Side-chain replacements in a nanobody directed at an archaeal RidA family protein

The target is a RidA family protein from Archaea: MKGIPELPNHPKPVGPYSHCVVANGLVFISGQAPLRPGAKSGEWAAADIGGQTRQCLRNIQSILEELDLGLRSVVRTTVLLSDPGDFAAMNEAYREFFPEEPPARSTVRLGLELPGLRVSIDAIAVYEPQTEE

The starting nanobody, numbered sequentially along its chain, is: QVQLVESGGGMVQPGGSLRLSCAASGFTFSDSAIHWVRRAPGKGPEWVSTILSKSRFESYADSVEGRFTISRDNAKNTLYLQMNSLKPEDTALYYCAKDKGLDLNLKNGYWGQGTQVTVSS

This is the structural model for those sequences.
Amino acid sequence: MKGIPELPNHPKPVGPYSHCVVANGLVFISGQAPLRPGAKSGEWAAADIGGQTRQCLRNIQSILEELDLGLRSVVRTTVLLSDPGDFAAMNEAYREFFPEEPPARSTVRLGLELPGLRVSIDAIAVYEPQTEE
Amino acid sequence: QVQLVESGGGMVQPGGSLRLSCAASGFTFSDSAIHWVRRAPGKGPEWVSTILSKSRFESYADSVEGRFTISRDNAKNTLYLQMNSLKPEDTALYYCAKDKGLDLNLKNGYWGQGTQVTVSS
């Protein structure tokens, strides 16, 4: 079963994709560029990898909050880096958002080359109400 | 203080319908996901349905999908569950519940006292 929640506080996608899809107790969140809400491609929120990483993760958090979720629900991320030399600095910013029980992660090369773009991040979160026996 | 008060339960024959209501107070209803949970005799709690606050996205347990419809009226701080095509297996005490935010974990959330639904042949 597949559902596409409306995200009234986010602009519509700029291409043939959904910001998120809910299926089988999971939320799949599309790759987030380091753009502030309303910004155009190329207007990255920062020039440095730390600022870009923070903006990607804030964008994921904002989508989750419209689903009444937070970053604690995230079980998987994929971090796409333009430059492998950014790995350590990306981790420093990333750690601020996942200080405890971090999600599973892949870190891979970002193949989409846009001027100044250093990182993109996607996520999978749990969307399943839990009751206790 | 968070308060959730369910109503609308009763006895029906198999194939019948009921509409449950949950009156909510003590929190900003329009900013919260709200849930229906049920407890059948001798069993633990079973999640039934959720409606999100902003997206209004609705989700259902497999056992009730297609038969039950969750809805909310934020102006009246009220949650609803329309239950159609009721089966004896739907017999349970039905609660509305609120998680504590940032996840959908109900085990430490807020629950009403429940309203009884009995489906007897």

All structures and outcomes described here are computed, and none has been measured in an experiment.

The first variant is L104->F, in CDR3, where the leucine lies against target L69, Y127 and P129 and forms a main-chain hydrogen bond with Q130. The calculation favors the replacement, and this variant becomes the parent, the design on which further changes are made. The phenylalanine keeps those contacts and also reaches target D68 and E128, probably filling the space more completely. Elsewhere, binder K54 gains a salt bridge to target D68, while binder S59 loses its hydrogen bond to target Y127.

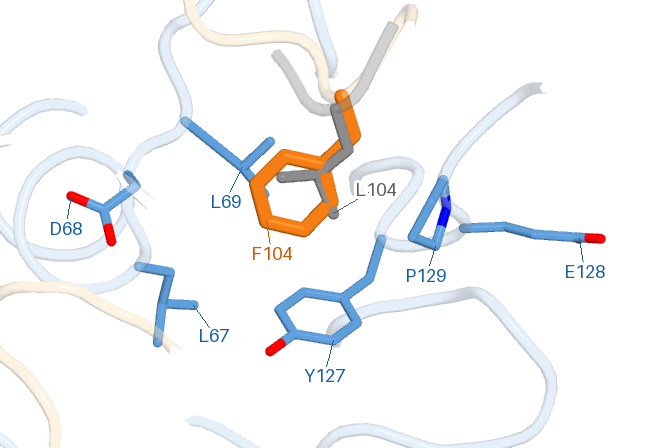
L104->F, with the old side chain gray, the new one orange, and target L67, D68, L69, Y127, E128 and P129 blue. The close-ups each come from a single predicted structure, whose polar contacts are dashed; the description keeps to bonds found in a majority of the models.

S53->D replaces a CDR2 serine that hydrogen-bonds to target D68 through both backbone and side chain. It is strongly disfavored by the calculation. No reliable complex emerges, plausibly because a hydroxyl partner for D68 gives way to a repelling negative charge.

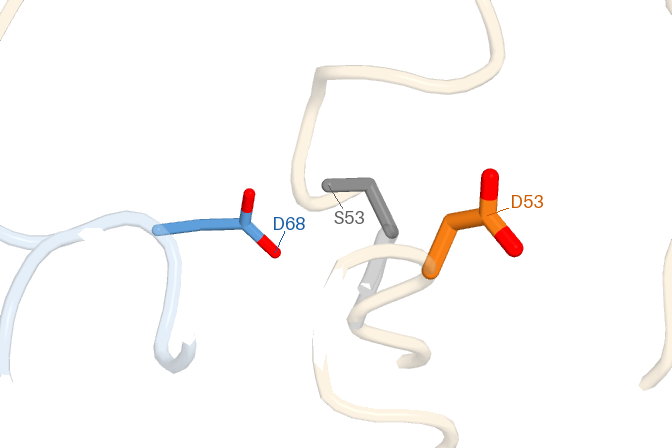
S53->D, laid onto the parent's pose, beside target D68.

F104->G removes the ring that rests on target D68, L69 and Y127 through P129. The variant is predicted to bind much more weakly. The main-chain bond to target Q130 survives, which suggests that backbone pairing cannot make up for the lost side-chain packing.

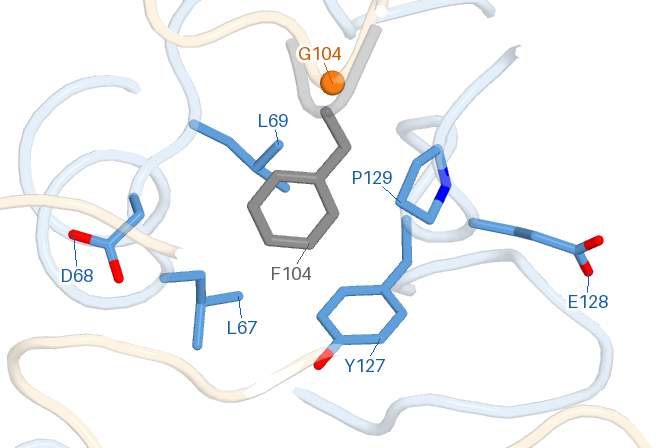
F104->G among target L67 to L69 and Y127 to P129.

In S55->D + D103->F, the CDR2 serine hydrogen-bonds to the backbone of target E6, and the CDR3 aspartate only grazes target L69 and S73. The calculation strongly disfavors the pair and finds no dependable pose. An aspartate near target E6 and E66 may be repelled, although the added ring could also be responsible.

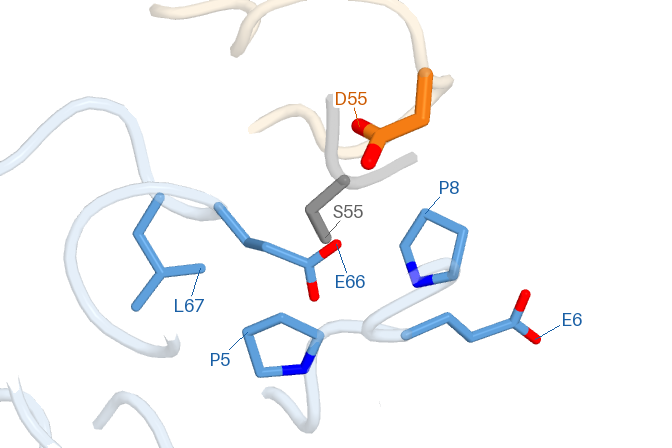
S55->D, laid onto the parent's pose, with target P5, E6, P8, E66 and L67.

K54->S + L102->Y alters a CDR2 lysine that touches target E66 and pairs with D68, and a CDR3 leucine that lies on target D68 and L69 while its backbone bonds to G70. Weaker binding is predicted. The tyrosine retains the leucine's contacts, whereas the serine makes no lasting contact, so the lost salt bridge is a plausible cause, though not an isolated one.

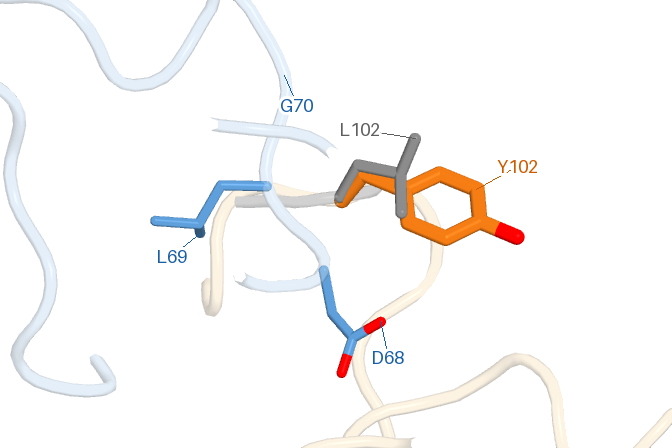
L102->Y beside target D68, L69 and G70.

L52->R + N105->H changes a CDR2 leucine resting on target L67 and Y127 and a CDR3 asparagine at the edge of target Q130. This variant is disfavored by the calculation. The arginine adds hydrogen bonds to L67 and Y127, and the histidine meets Q130, but binder K107 loses its hold on target Q130 and E132. The new bonds may not repay that loss or the cost of partly burying a charge.

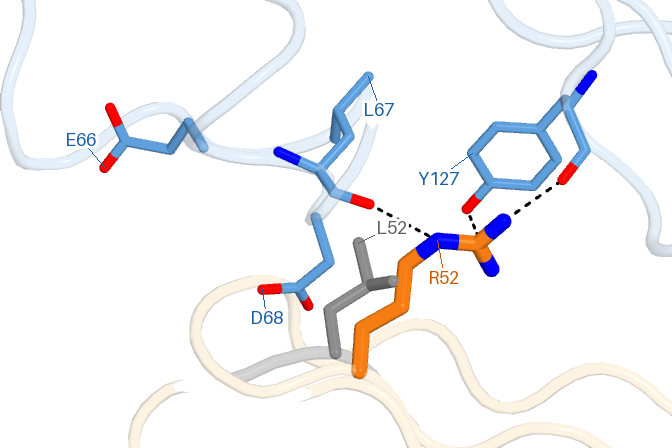
L52->R with target E66, L67, D68 and Y127.

H35->I + F57->V replaces a CDR1 histidine touching target P129 and a CDR2 phenylalanine spanning target G3, I4, P5, V22 and Y127. Predicted binding is far weaker, and the nanobody cannot be placed with confidence. Valine is probably too short to cover this largely nonpolar patch, but the loss of the histidine may matter too.

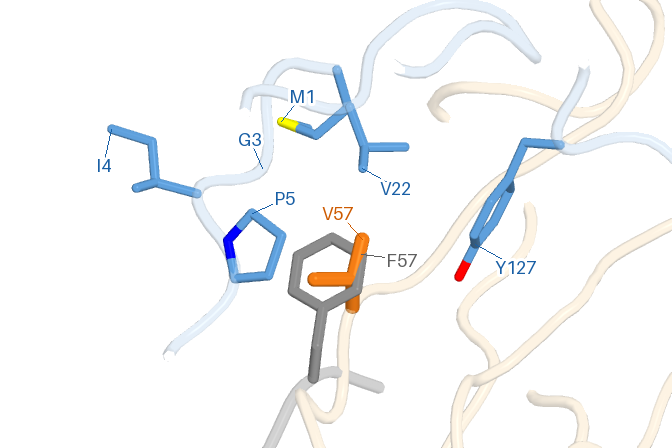
F57->V with target M1, G3, I4, P5, V22 and Y127.

L102->G + K107->R lies wholly in CDR3. The leucine contacts target D68, L69 and G70, while the lysine pairs its backbone with target Q130 and lies against E132. The variant is predicted to bind more tightly and becomes the parent. The glycine keeps the main-chain bond to G70, and the arginine reproduces the lysine's contacts. Binder G101 now hydrogen-bonds to target R72, and binder D103 settles on target S73. Glycine may let the loop sit closer, although neither replacement is tested alone.

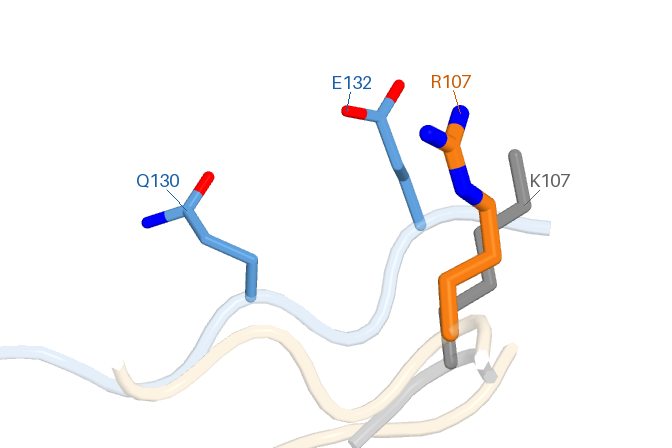
K107->R beside target Q130 and E132.

A33->Y + D103->Y enlarges a CDR1 alanine that abuts target D68 and the aspartate now lying on target R72 and S73. The combination is heavily disfavored by the calculation. With no trustworthy pose to inspect, crowding around D68 is only one possible explanation.

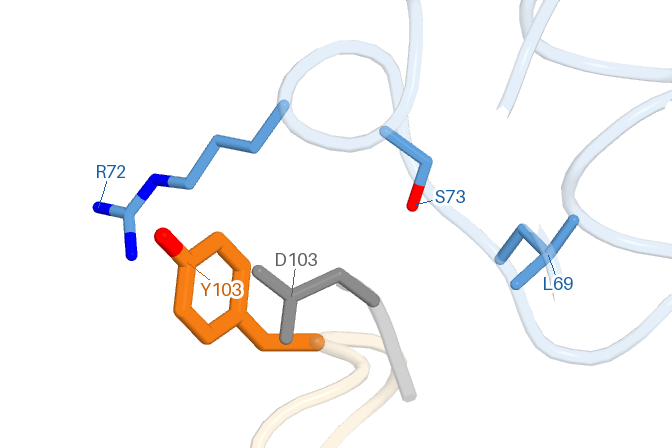
D103->Y near target L69, R72 and S73.

D103->T changes only that aspartate, at its contact with target R72 and S73. The prediction is essentially unchanged, and the parent is retained. Threonine touches the same residues, so a negative charge seems unnecessary despite the neighboring arginine.

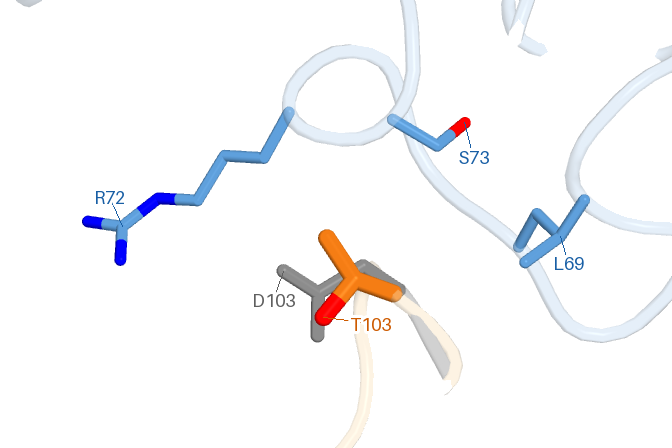
D103->T near target L69, R72 and S73.

H35->G + G102->T removes the histidine's contact with target P129 and adds a branched side chain to the glycine bonded to target G70. Much weaker binding is predicted, with no settled arrangement of the complex. A cavity beside P129, a strained CDR3 backbone, or both could account for it.

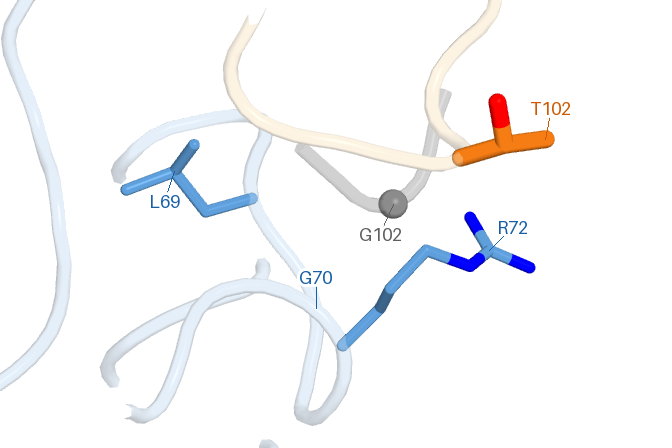
G102->T, laid onto the parent's pose, with target L69, G70 and R72.

S59->Y replaces a CDR2 serine that scarcely reaches target Y127. The calculation disfavors it. The tyrosine lies against target V22 and Y127 and nothing is lost elsewhere, so the contacts do not explain the result.

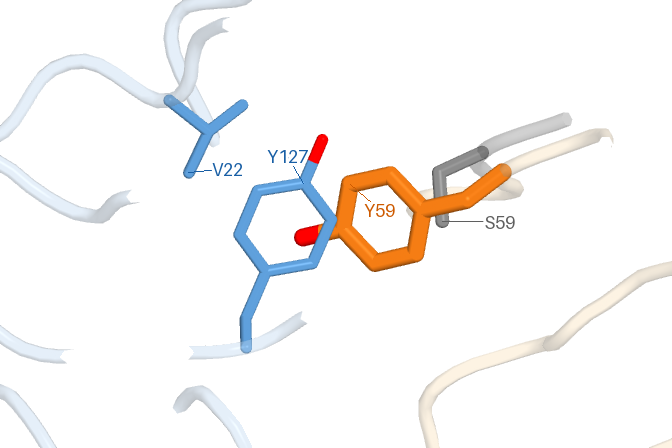
S59->Y beside target V22 and Y127.

S55->K + S59->V changes two lightly engaged serines, the first now just brushing target P5, E6, P8, E66 and L67, and the second target Y127. The variant is predicted to bind more weakly. The lysine bonds to the E6 backbone and lies on E66, and the valine meets Y127. However, binder K54 loses its salt bridge to target D68, which may outweigh these gains.

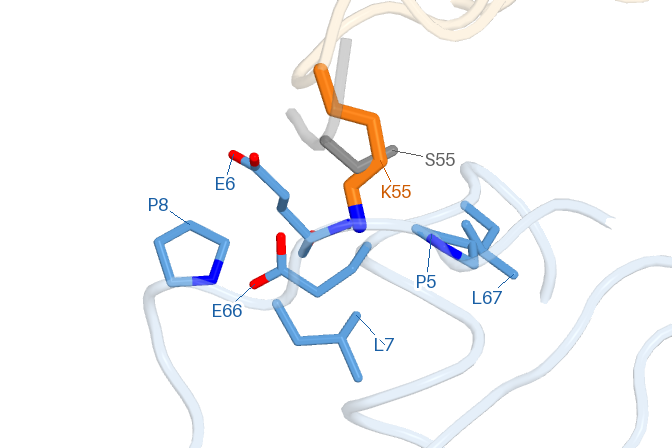
S55->K with target P5 to P8, E66 and L67.

F104->Y + R107->K adds a hydroxyl to the ring lying on target D68, L69, Y127 and P129, and restores lysine where arginine contacts target Q130 and E132. The calculation strongly disfavors this pair. The tyrosine hydrogen-bonds to the backbone of target L67, the lysine shifts from E132 to E133, and binder D103 leaves target S73. Since lysine served in earlier parents, the hydroxyl may be displacing the loop, but the two effects are not separated.

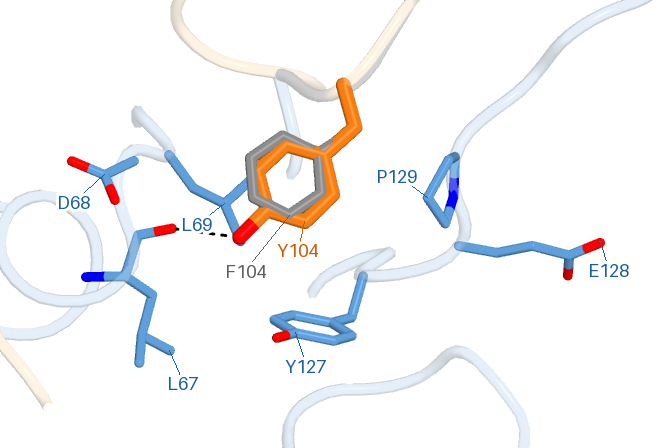
F104->Y among target L67 to L69 and Y127 to P129.

S55->T adds a methyl group to the serine that skims the target around E6 and E66. Predicted binding stays about the same, and the parent is kept. The threonine hydrogen-bonds to the E6 backbone, an interaction apparently worth little at this margin of the interface.

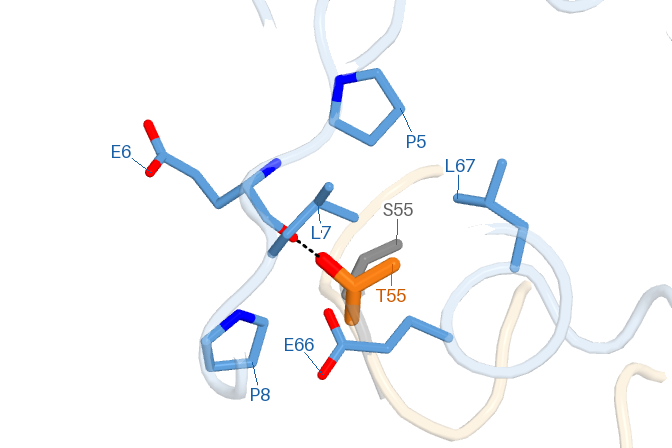
S55->T with target P5 to P8, E66 and L67.

S53->G deletes the hydroxyl that bonds to target D68. Binding is predicted to weaken. The backbone bond to D68 remains, but the side-chain bond and the salt bridge from binder K54 both disappear, suggesting that the serine helps organize CDR2 around this carboxylate.

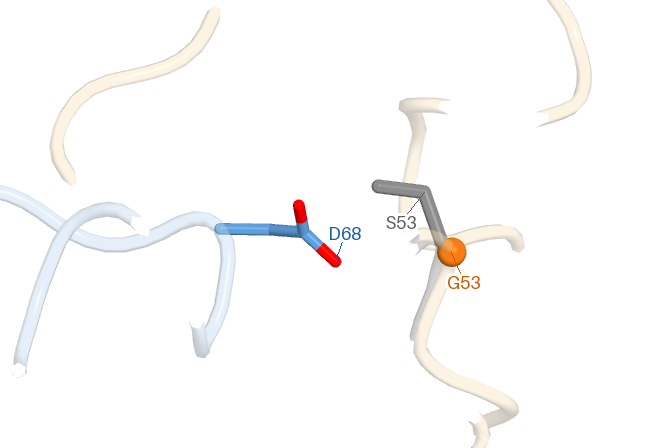
S53->G beside target D68.

F104->R exchanges the ring on target D68, L69, Y127 and P129 for a long, charged side chain. The calculation shows no clear preference, so the parent stands. Arginine preserves much of the packing and hydrogen-bonds to the backbones of target L67 and Y127. These gains may be offset as binder L52 leaves target Y127 and binder R107 loses its bond to target Q130.

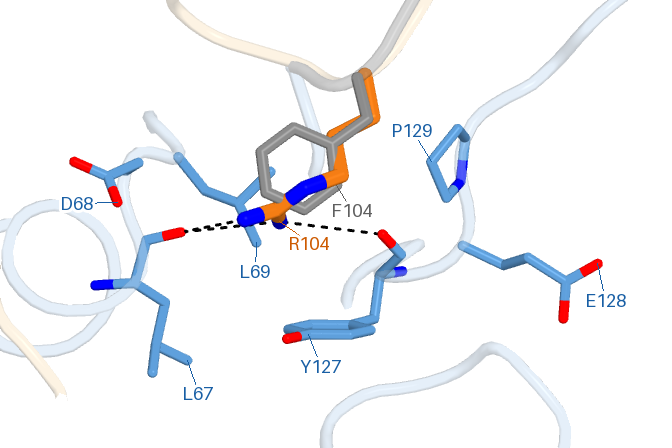
F104->R among target L67 to L69 and Y127 to P129.

The best design carries L102->G + L104->F + K107->R. Its interface is modelled with confidence, and the calculation strongly favors it over the starting nanobody. Its sequence is: QVQLVESGGGMVQPGGSLRLSCAASGFTFSDSAIHWVRRAPGKGPEWVSTILSKSRFESYADSVEGRFTISRDNAKNTLYLQMNSLKPEDTALYYCAKDKGGDFNLRNGYWGQGTQVTVSS

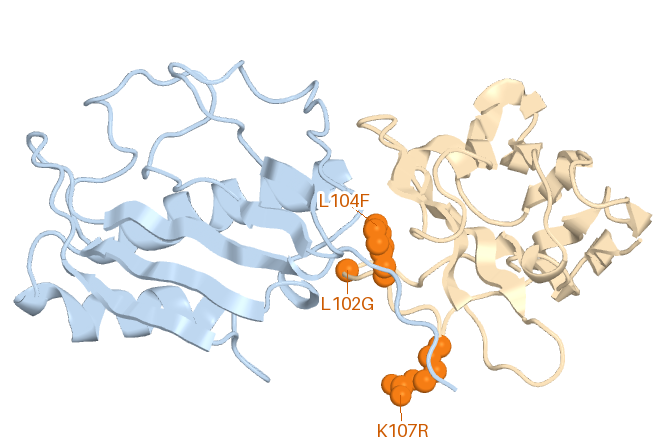
The final complex, with the target pale blue, the binder pale orange, and side chains that differ from the start as orange spheres.

The predictions favor a binder that surrounds target D68 with complementary groups, namely a hydroxyl at binder position 53 and a positive charge at 54. They also favor CDR3 backbone pairing with target G70 and Q130, together with a large side chain at binder position 104 to cover target L69, Y127 and P129. There, phenylalanine improves on leucine, arginine does about as well as phenylalanine, and glycine does far worse. Binder G102 and R107 are favored as a pair. The best design also keeps a small A33, H35 against target P129, and nonpolar L52 and F57 against target Y127, although the evidence for each comes from combined replacements.

Binder positions 55 and 103 accept threonine with little predicted effect. The calculation disfavors aspartate or glycine at 53, tyrosine at 59, and tyrosine at 104 when paired with lysine at 107. Additional contacts alone do not ensure tighter predicted binding, and every variant that gives up the salt bridge to target D68 is disfavored.